# Case study: a minibinder against a putative pre-16S rRNA nuclease

Sequence of the target, a putative pre-16S rRNA nuclease: MLERIIGLDVGDKWLGVALSDPMGIIARPLVVLERRDDFSDSETVIKLVNEYQAGKVVIGLPRLMSGHIGNQAEHVQHFASQVASLTDVPVLFQDERFSTADAQEIMKTNRKKKKAFFKQRDDAVAAAVILQDFLDQNRPAGGFS

Sequence of the starting binder: SEERKKKIIKDFIEAFETVKDQLVKFTDYLAKKARERHKGKGDKEQLLKDLRDLKADYEEKFKQKVKNLYKAYGEALAQ

The predicted pose of the binder on its target:
Amino acid sequence: MLERIIGLDVGDKWLGVALSDPMGIIARPLVVLERRDDFSDSETVIKLVNEYQAGKVVIGLPRLMSGHIGNQAEHVQHFASQVASLTDVPVLFQDERFSTADAQEIMKTNRKKKKAFFKQRDDAVAAAVILQDFLDQNRPAGGFS
Amino acid sequence: SEERKKKIIKDFIEAFETVKDQLVKFTDYLAKKARERHKGKGDKEQLLKDLRDLKADYEEKFKQKVKNLYKAYGEALAQ
Repeated sequence: MLERIIGLDVGDKWLGVALSDPMGIIARPLVVLERRDDFSDSETVIKLVNEYQAGKVVIGLPRLMSGHIGNQAEHVQHFASQVASLTDVPVLFQDERFSTADAQEIMKTNRKKKKAFFKQRDDAVAAAVILQDFLDQNRPAGGFS
Repeated sequence: SEERKKKIIKDFIEAFETVKDQLVKFTDYLAKKARERHKGKGDKEQLLKDLRDLKADYEEKFKQKVKNLYKAYGEALAQ
């Protein structure tokens, strides 16, 4: 498969973005964007889809939110439907409950940082863990078996 | 083409740099875990076991990612 995949961690204030390699093997943090509104943010996601020639968008679905089961997931689903309305690229969900704590902590570990552009790196890290879990669960043809 | 092969090589290098960065972060994470466990006065035998298990699990996942990269990009170059 010669298409990158974009992963999203949709928060209230920040949108975490991750990107795969063209063969869909490894995910990395890409950028954290400040939320404006669903339409403007969806347009930004579409620009990233076009820039990286992404073949899928994977959005983390938060099923176990403190305080309001269903509210945050409903907001994420609404944002996802807005993105899906602007592109022919498949928009898919990844259940966040299966992320490992070690994977998130490893990717957060910062060995040398001038945090000029990683101010909100935790959200992009969360997106990368979400995307990596998707890639590992949905191994493409030619992957390890 | 030559242009296609150059793109494949560039993409492989970028993907491999990501895997390398994650390996470095893993070694820093191990050091962090060792410091946290030492500070808590935990059983040294349990600490060593936990670090060994974490290392073994990560090494297997790392090997799989490297193997998958070489296979996918190597096959693309051979076309």

All structures and effects on binding are computed rather than measured, with each call resting on how a modelled interface is judged.

## Trial 1: p.Ala15Leu

For p.Ala15Leu, the predicted call is far worse. Ala15, in the binder's first helix, rests against target Asp21, and with leucine in its place the complex cannot be modelled reliably. A likely reason is that the helix approaches the target too closely here to admit a larger, branched side chain. The starting design remains the incumbent.

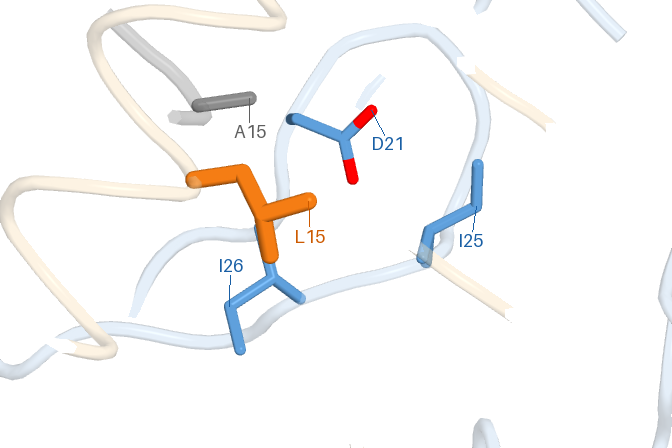
The p.Ala15Leu variant laid onto the incumbent's pose, with the old side chain gray, the new one orange, and target Asp21, Ile25 and Ile26 blue. Throughout, dashed lines are the polar contacts of just the one model drawn; only those that persist from model to model count as bonds in the text.

## Trial 2: p.Leu69Lys

The expected effect of p.Leu69Lys on affinity is strongly detrimental. Leu69, in the binder's second helix, makes a hydrophobic contact with target Ile25, whereas the lysine variant finds no dependable placement. Lysine probably matches the shape of this nonpolar patch poorly, and its charge would be costly to withdraw from water.

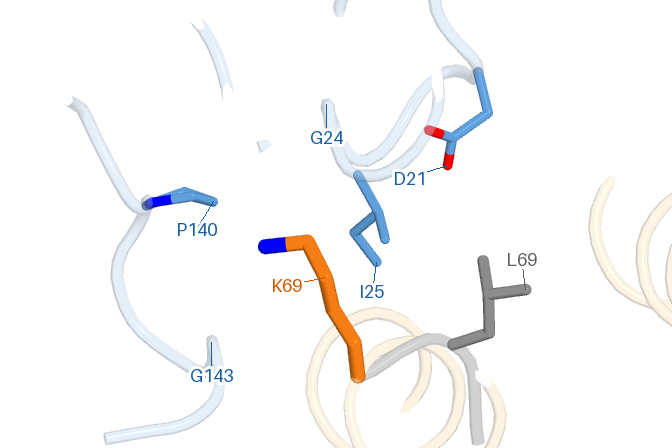
The p.Leu69Lys variant laid onto the incumbent's pose, with target Asp21, Gly24, Ile25, Pro140 and Gly143.

## Trial 3: p.Asp28Gly

The p.Asp28Gly variant's predicted affinity stays about level with the incumbent's. Binder Asp28, in the first helix, leans on target Thr109, and glycine keeps no lasting contact. That touch apparently contributes little, and the aspartate is retained.

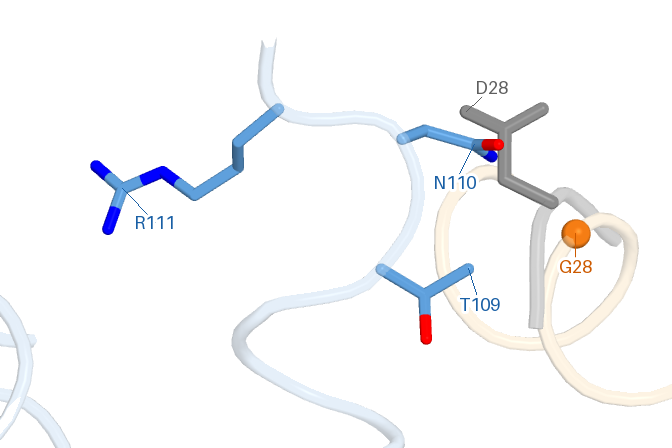
The p.Asp28Gly site with target Thr109, Asn110 and Arg111.

## Trial 4: p.Asp21Glu

The binder mutation p.Asp21Glu is predicted to be neutral for binding. Neither aspartate nor glutamate at this first-helix position engages the target consistently. Adding a methylene while keeping the charge seems to change little, and the incumbent stands.

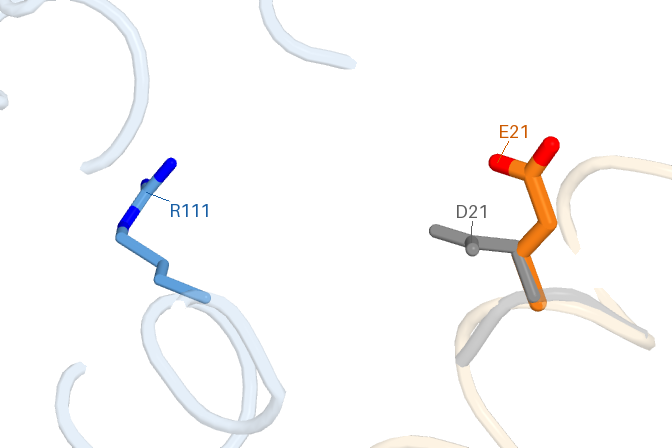
The binder's p.Asp21Glu site with target Arg111.

## Trial 5: p.Glu14Gln/p.Gln22Leu

Calculations indicate that p.Glu14Gln/p.Gln22Leu strongly disfavors complex formation. In the binder's first helix, Glu14 only grazes target Arg4, while Gln22 hydrogen-bonds to the backbone of target Ala27. The variant has no well-defined docking arrangement. Leucine cannot supply that hydrogen bond, a plausible cause, although the loss of charge at position 14 may also matter.

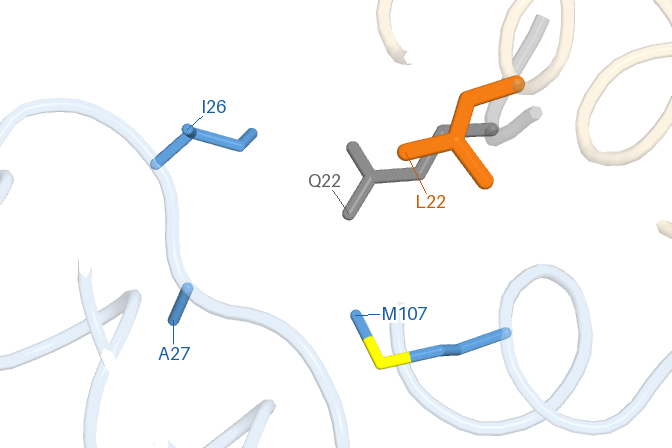
The p.Gln22Leu site, with the variant laid onto the incumbent's pose beside target Ile26, Ala27 and Met107.

## Trial 6: p.Tyr29Phe

For p.Tyr29Phe, the computed call is no appreciable difference. Binder Tyr29, in the first helix, hydrogen-bonds to target Asp102 and lies against target Glu105 and Ile106. Phenylalanine, lacking the hydroxyl, merely brushes Asp102 and Glu105, and binder Lys25 leaves target Thr109. These contacts seem to bear little load. Tyrosine stays.

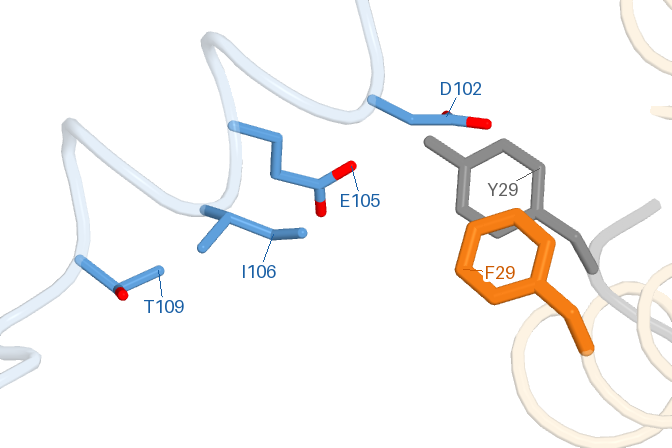
The p.Tyr29Phe site with target Asp102, Glu105, Ile106 and Thr109.

## Trial 7: p.Leu54Val

Essentially no effect on affinity is expected from p.Leu54Val. Leu54, in the binder's second helix, sits against target Asp102, which the shorter valine scarcely reaches. A hydrocarbon gains little from touching a carboxylate, which may explain the indifference. The mutation is not adopted.

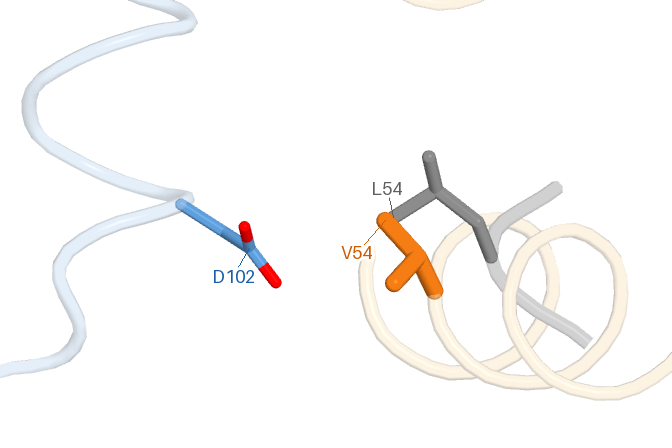
The p.Leu54Val site with target Asp102.

## Trial 8: p.Leu54Phe

The p.Leu54Phe variant's predicted affinity sinks below the incumbent's. Phenylalanine gives up leucine's contact with target Asp102 and finds no regular partner. Binder Gln22 also loses its hydrogen bond to target Ala27, and binder Lys25 its contact with target Thr109. Since valine is tolerated, the penalty probably comes from the bulky ring disturbing how the helices sit.

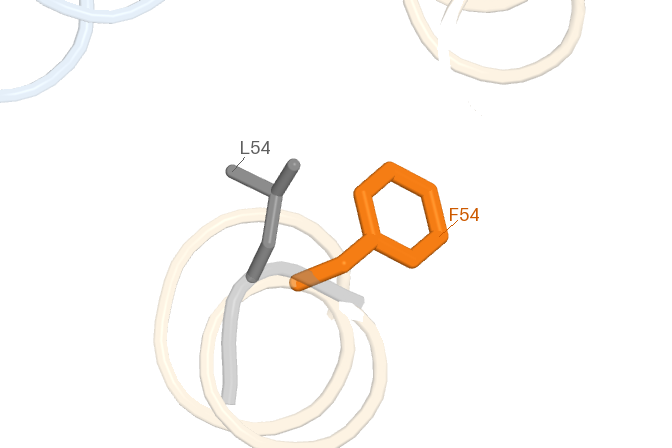
The p.Leu54Phe site, with the old binder laid onto the new pose and no target residue close enough to draw.

## Trial 9: p.Leu69Val

The mutation p.Leu69Val is predicted to be highly unfavorable for binding. Valine still meets target Ile25, as leucine does, so the contacts alone do not explain the drop. Its shorter reach and β-branching, which suits helices poorly, may contribute. Hydrophobicity by itself appears insufficient at binder position 69.

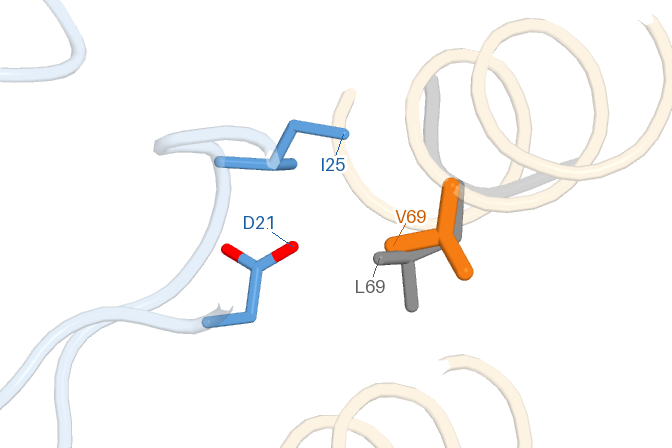
The p.Leu69Val site with target Asp21 and Ile25.

## Trial 10: p.Tyr73Ser

By calculation, p.Tyr73Ser greatly disfavors association with the target. Tyr73, late in the binder's second helix, hydrogen-bonds to target Asp21 and lies against target Met23. With serine, the binder's position becomes uncertain. Serine keeps a hydroxyl but offers little reach or nonpolar surface, a loss this incumbent apparently cannot absorb.

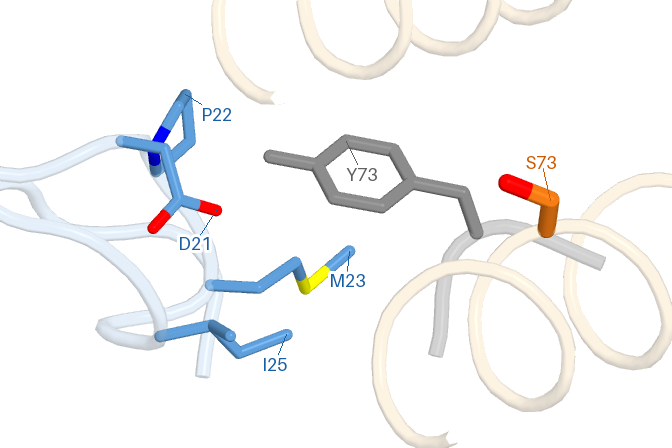
The p.Tyr73Ser variant laid onto the incumbent's pose, with target Asp21, Pro22, Met23 and Ile25.

## Trial 11: p.Gln22Ile/p.Leu69Tyr

For p.Gln22Ile/p.Leu69Tyr, the predicted call is far worse. No convincing complex emerges. Isoleucine cannot reproduce glutamine's hydrogen bond to the backbone of target Ala27, and tyrosine brings a large ring to the spot where leucine meets target Ile25. Either mutation, or both, could be responsible.

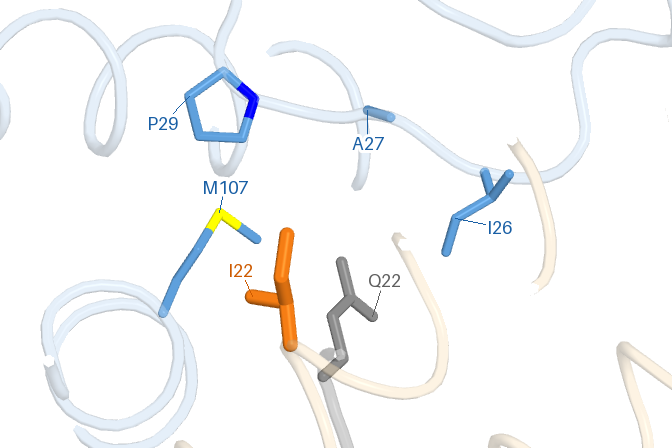
The p.Gln22Ile site, with the variant laid onto the incumbent's pose beside target Ile26, Ala27, Pro29 and Met107.

## Trial 12: p.Val24Lys/p.Ala76Ile

The expected effect of p.Val24Lys/p.Ala76Ile on affinity is severely detrimental. Val24, in the binder's first helix, contacts target Arg111, while Ala76, in the second, skims target Met23. The variant cannot be placed with confidence. Lysine may repel the arginine, or isoleucine may crowd the methionine; the two effects cannot be separated. The starting design is still the incumbent.

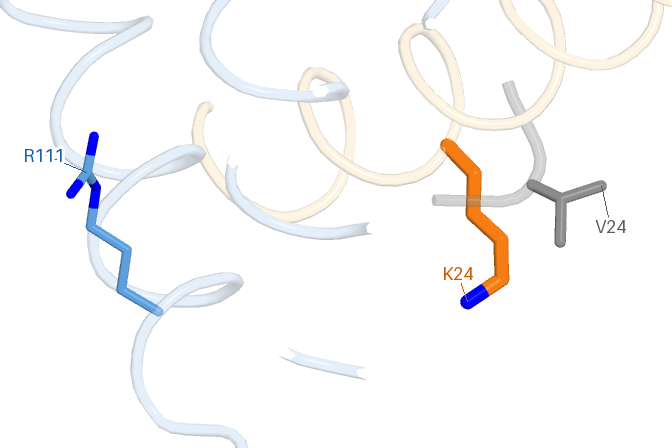
The p.Val24Lys site with target Arg111.

## Trial 13: p.Lys65Arg

The p.Lys65Arg variant's predicted affinity rises above the incumbent's. Lys65, in the binder's second helix, rests on target Ile26. Arginine keeps this contact, adds one with target Gln132 and forms a salt bridge with target Asp136. Its longer reach and flat guanidinium group, well suited to pairing with a carboxylate, probably let it link the target's loop and helix.

The binder also shifts on the target. Its Thr18 now meets target Arg28, its Gln22 hydrogen-bonds to target Gln132, and its Phe26 moves from target Ile106 to Ala128. Binder Lys25 and Tyr29 lose their respective links to target Thr109 and Asp102, both of which seemed dispensable in trial 6. This variant becomes the incumbent.

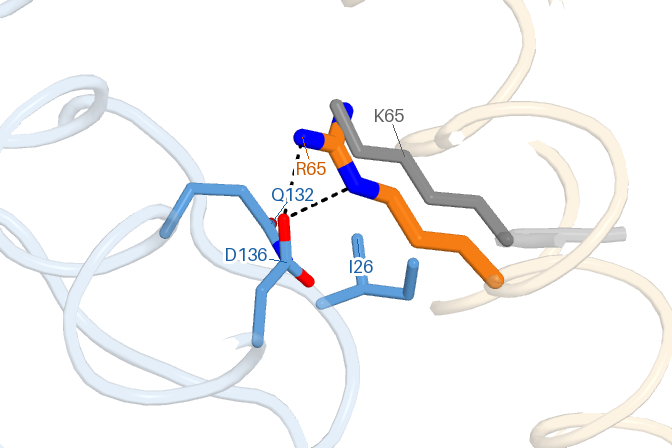
The p.Lys65Arg site with target Ile26, Gln132 and Asp136.

## Trial 14: p.Gln22Asn/p.Ala34Ile

The pair p.Gln22Asn/p.Ala34Ile is predicted to be favorable for binding. The shorter amide of binder Asn22 preserves the hydrogen bond to the backbone of target Ala27 but drops the one to target Gln132. Farther along the first helix, binder Ala34 has no regular partner, whereas isoleucine reaches target Phe98. The added hydrophobic contact is a reasonable explanation, though neither mutation is tested alone. Both are carried forward.

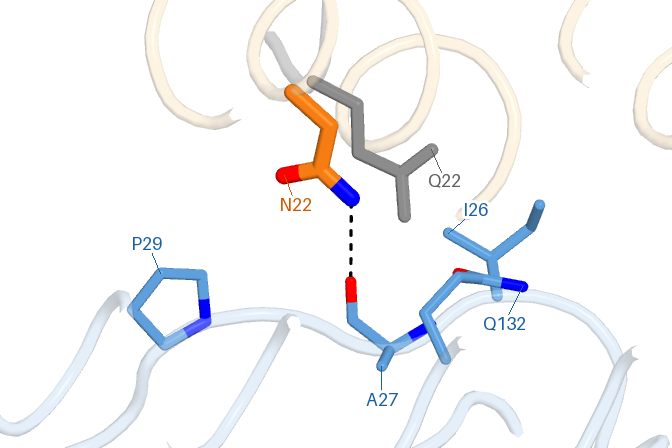
The p.Gln22Asn site with target Ile26, Ala27, Pro29 and Gln132.

## Trial 15: p.Tyr58Glu

Calculations indicate that p.Tyr58Glu favors complex formation. Tyr58, in the binder's second helix, touches target Ile106 in the starting design but has no persistent contact in the incumbent. Glutamate forms a salt bridge with target Arg97, so the gain likely comes from replacing an idle ring with a complementary charge. Glu58 joins the incumbent.

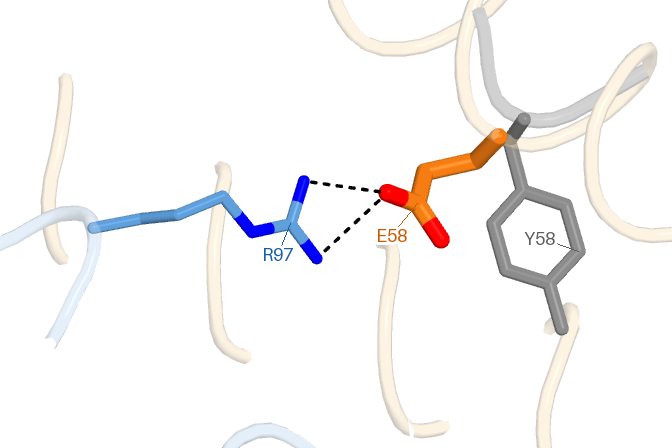
The p.Tyr58Glu site with target Arg97.

## Trial 16: p.Asp11Leu

For p.Asp11Leu, the computed call is about the same. Early in the binder's first helix, either side chain lies against target Pro22, and the variant adds a distant contact between binder Arg37 and target Met65. The aspartate's original salt bridge to target Arg4 is already absent from the incumbent, which may be why its charge is expendable. Asp11 is retained.

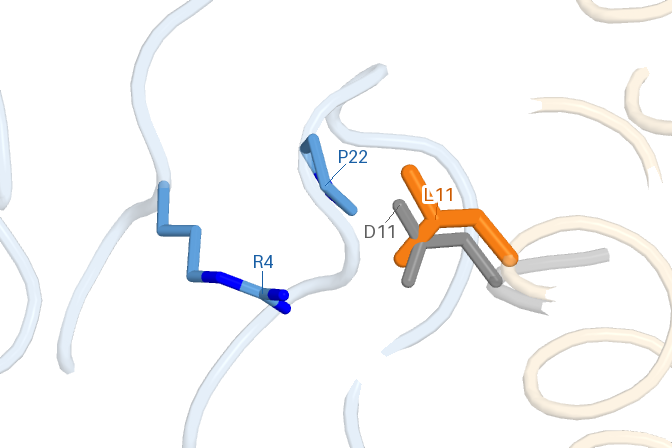
The p.Asp11Leu site with target Arg4 and Pro22.

## Trial 17: p.Asn68Leu

No real effect on affinity is expected from p.Asn68Leu. Asn68, in the binder's second helix, touches target Arg139. Leucine keeps that contact and adds target Ile25 and Phe144, the latter also meeting binder Ala72. Why the extra packing brings no benefit is unclear, though Phe144 lies near the target's C-terminus and may be mobile. The incumbent is unchanged.

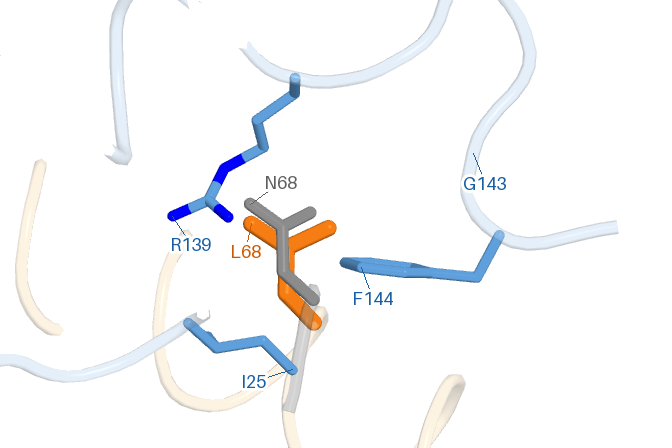
The p.Asn68Leu site with target Ile25, Arg139, Gly143 and Phe144.

## Trial 18: p.Ala15Val/p.Phe26Trp

The p.Ala15Val/p.Phe26Trp variant's predicted affinity falls far below the incumbent's. Binder Val15 keeps alanine's contact with target Asp21 and adds target Ile26. Binder Phe26 lies across target Val125, Ala128, Val129 and Gln132, and tryptophan loses the first of these. Binder Leu69 also parts from target Ile25 and Ile26. Extra bulk on the first helix may lever the second away, consistent with trial 1, but neither mutation can be singled out. Both are discarded.

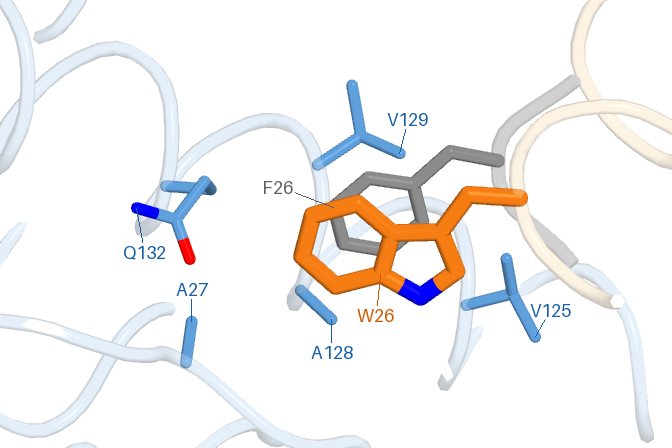
The p.Phe26Trp site with target Ala27, Val125, Ala128, Val129 and Gln132.

## Trial 19: p.Lys6Arg/p.Tyr73Thr

The pair p.Lys6Arg/p.Tyr73Thr is predicted to be neutral for binding. Binder position 6, in the first helix, makes no sustained contact with either side chain. Binder Thr73 loses tyrosine's hydrogen bond and packing with target Asp21 and only grazes target Met23, while binder Ala15 gains target Ile26. The contrast with serine in trial 10 may reflect better anchoring elsewhere, threonine's extra methyl group or the accompanying mutation. Neither change is kept.

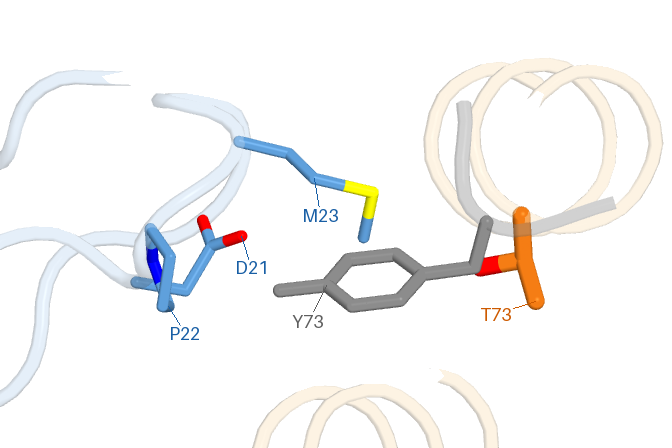
The p.Tyr73Thr site with target Asp21, Pro22 and Met23.

## The final design and what the target asks of a binder

The best design is the incumbent from trial 15, carrying p.Gln22Asn/p.Ala34Ile/p.Tyr58Glu/p.Lys65Arg. Its interface is modelled with confidence, and it is predicted to bind far better than the starting design.

Final sequence: SEERKKKIIKDFIEAFETVKDNLVKFTDYLAKKIRERHKGKGDKEQLLKDLRDLKADEEEKFKQRVKNLYKAYGEALAQ

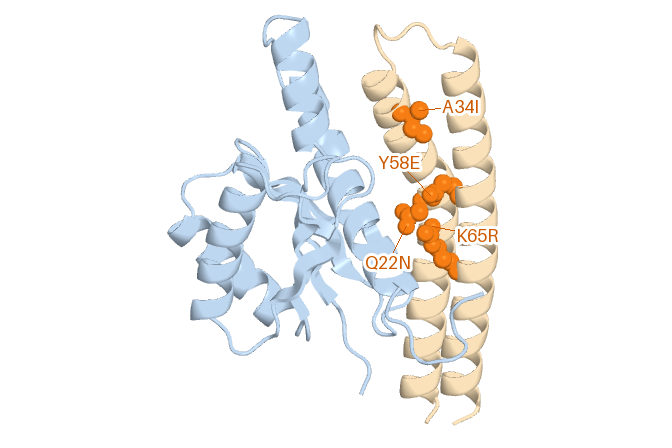
The whole final complex, with the target pale blue, the binder pale orange and the side chains that differ from the start as orange spheres.

The predictions favor a binder that closely fits the target segment from Asp21 to Ala27. On the binder, this calls for a small residue at 15, an amide at 22 to hydrogen-bond with the target backbone, and leucine at 69 against target Ile25 and Ile26. Binder Tyr73 also engages this segment, though it appears less critical in the final interface.

Beside that core, binder Phe26 and Tyr29 cover the target helix around Val125 and Val129, and binder Leu30 and Ile34 offer nonpolar surface to target Phe98. The clearest predicted gains come from complementary charges: arginine at binder position 65 for target Asp136, and glutamate at 58 for target Arg97.

The predictions disfavor lysine or valine at binder position 69, leucine at 15, phenylalanine at 54 and, at least in the starting design, serine at 73. Hydrophobic residues at 22, valine at 15, tryptophan at 26, tyrosine at 69, lysine at 24 and isoleucine at 76 also warrant caution, although each is tested only as part of a pair. Extra hydrophobic surface at 11 or 68 brings no expected benefit.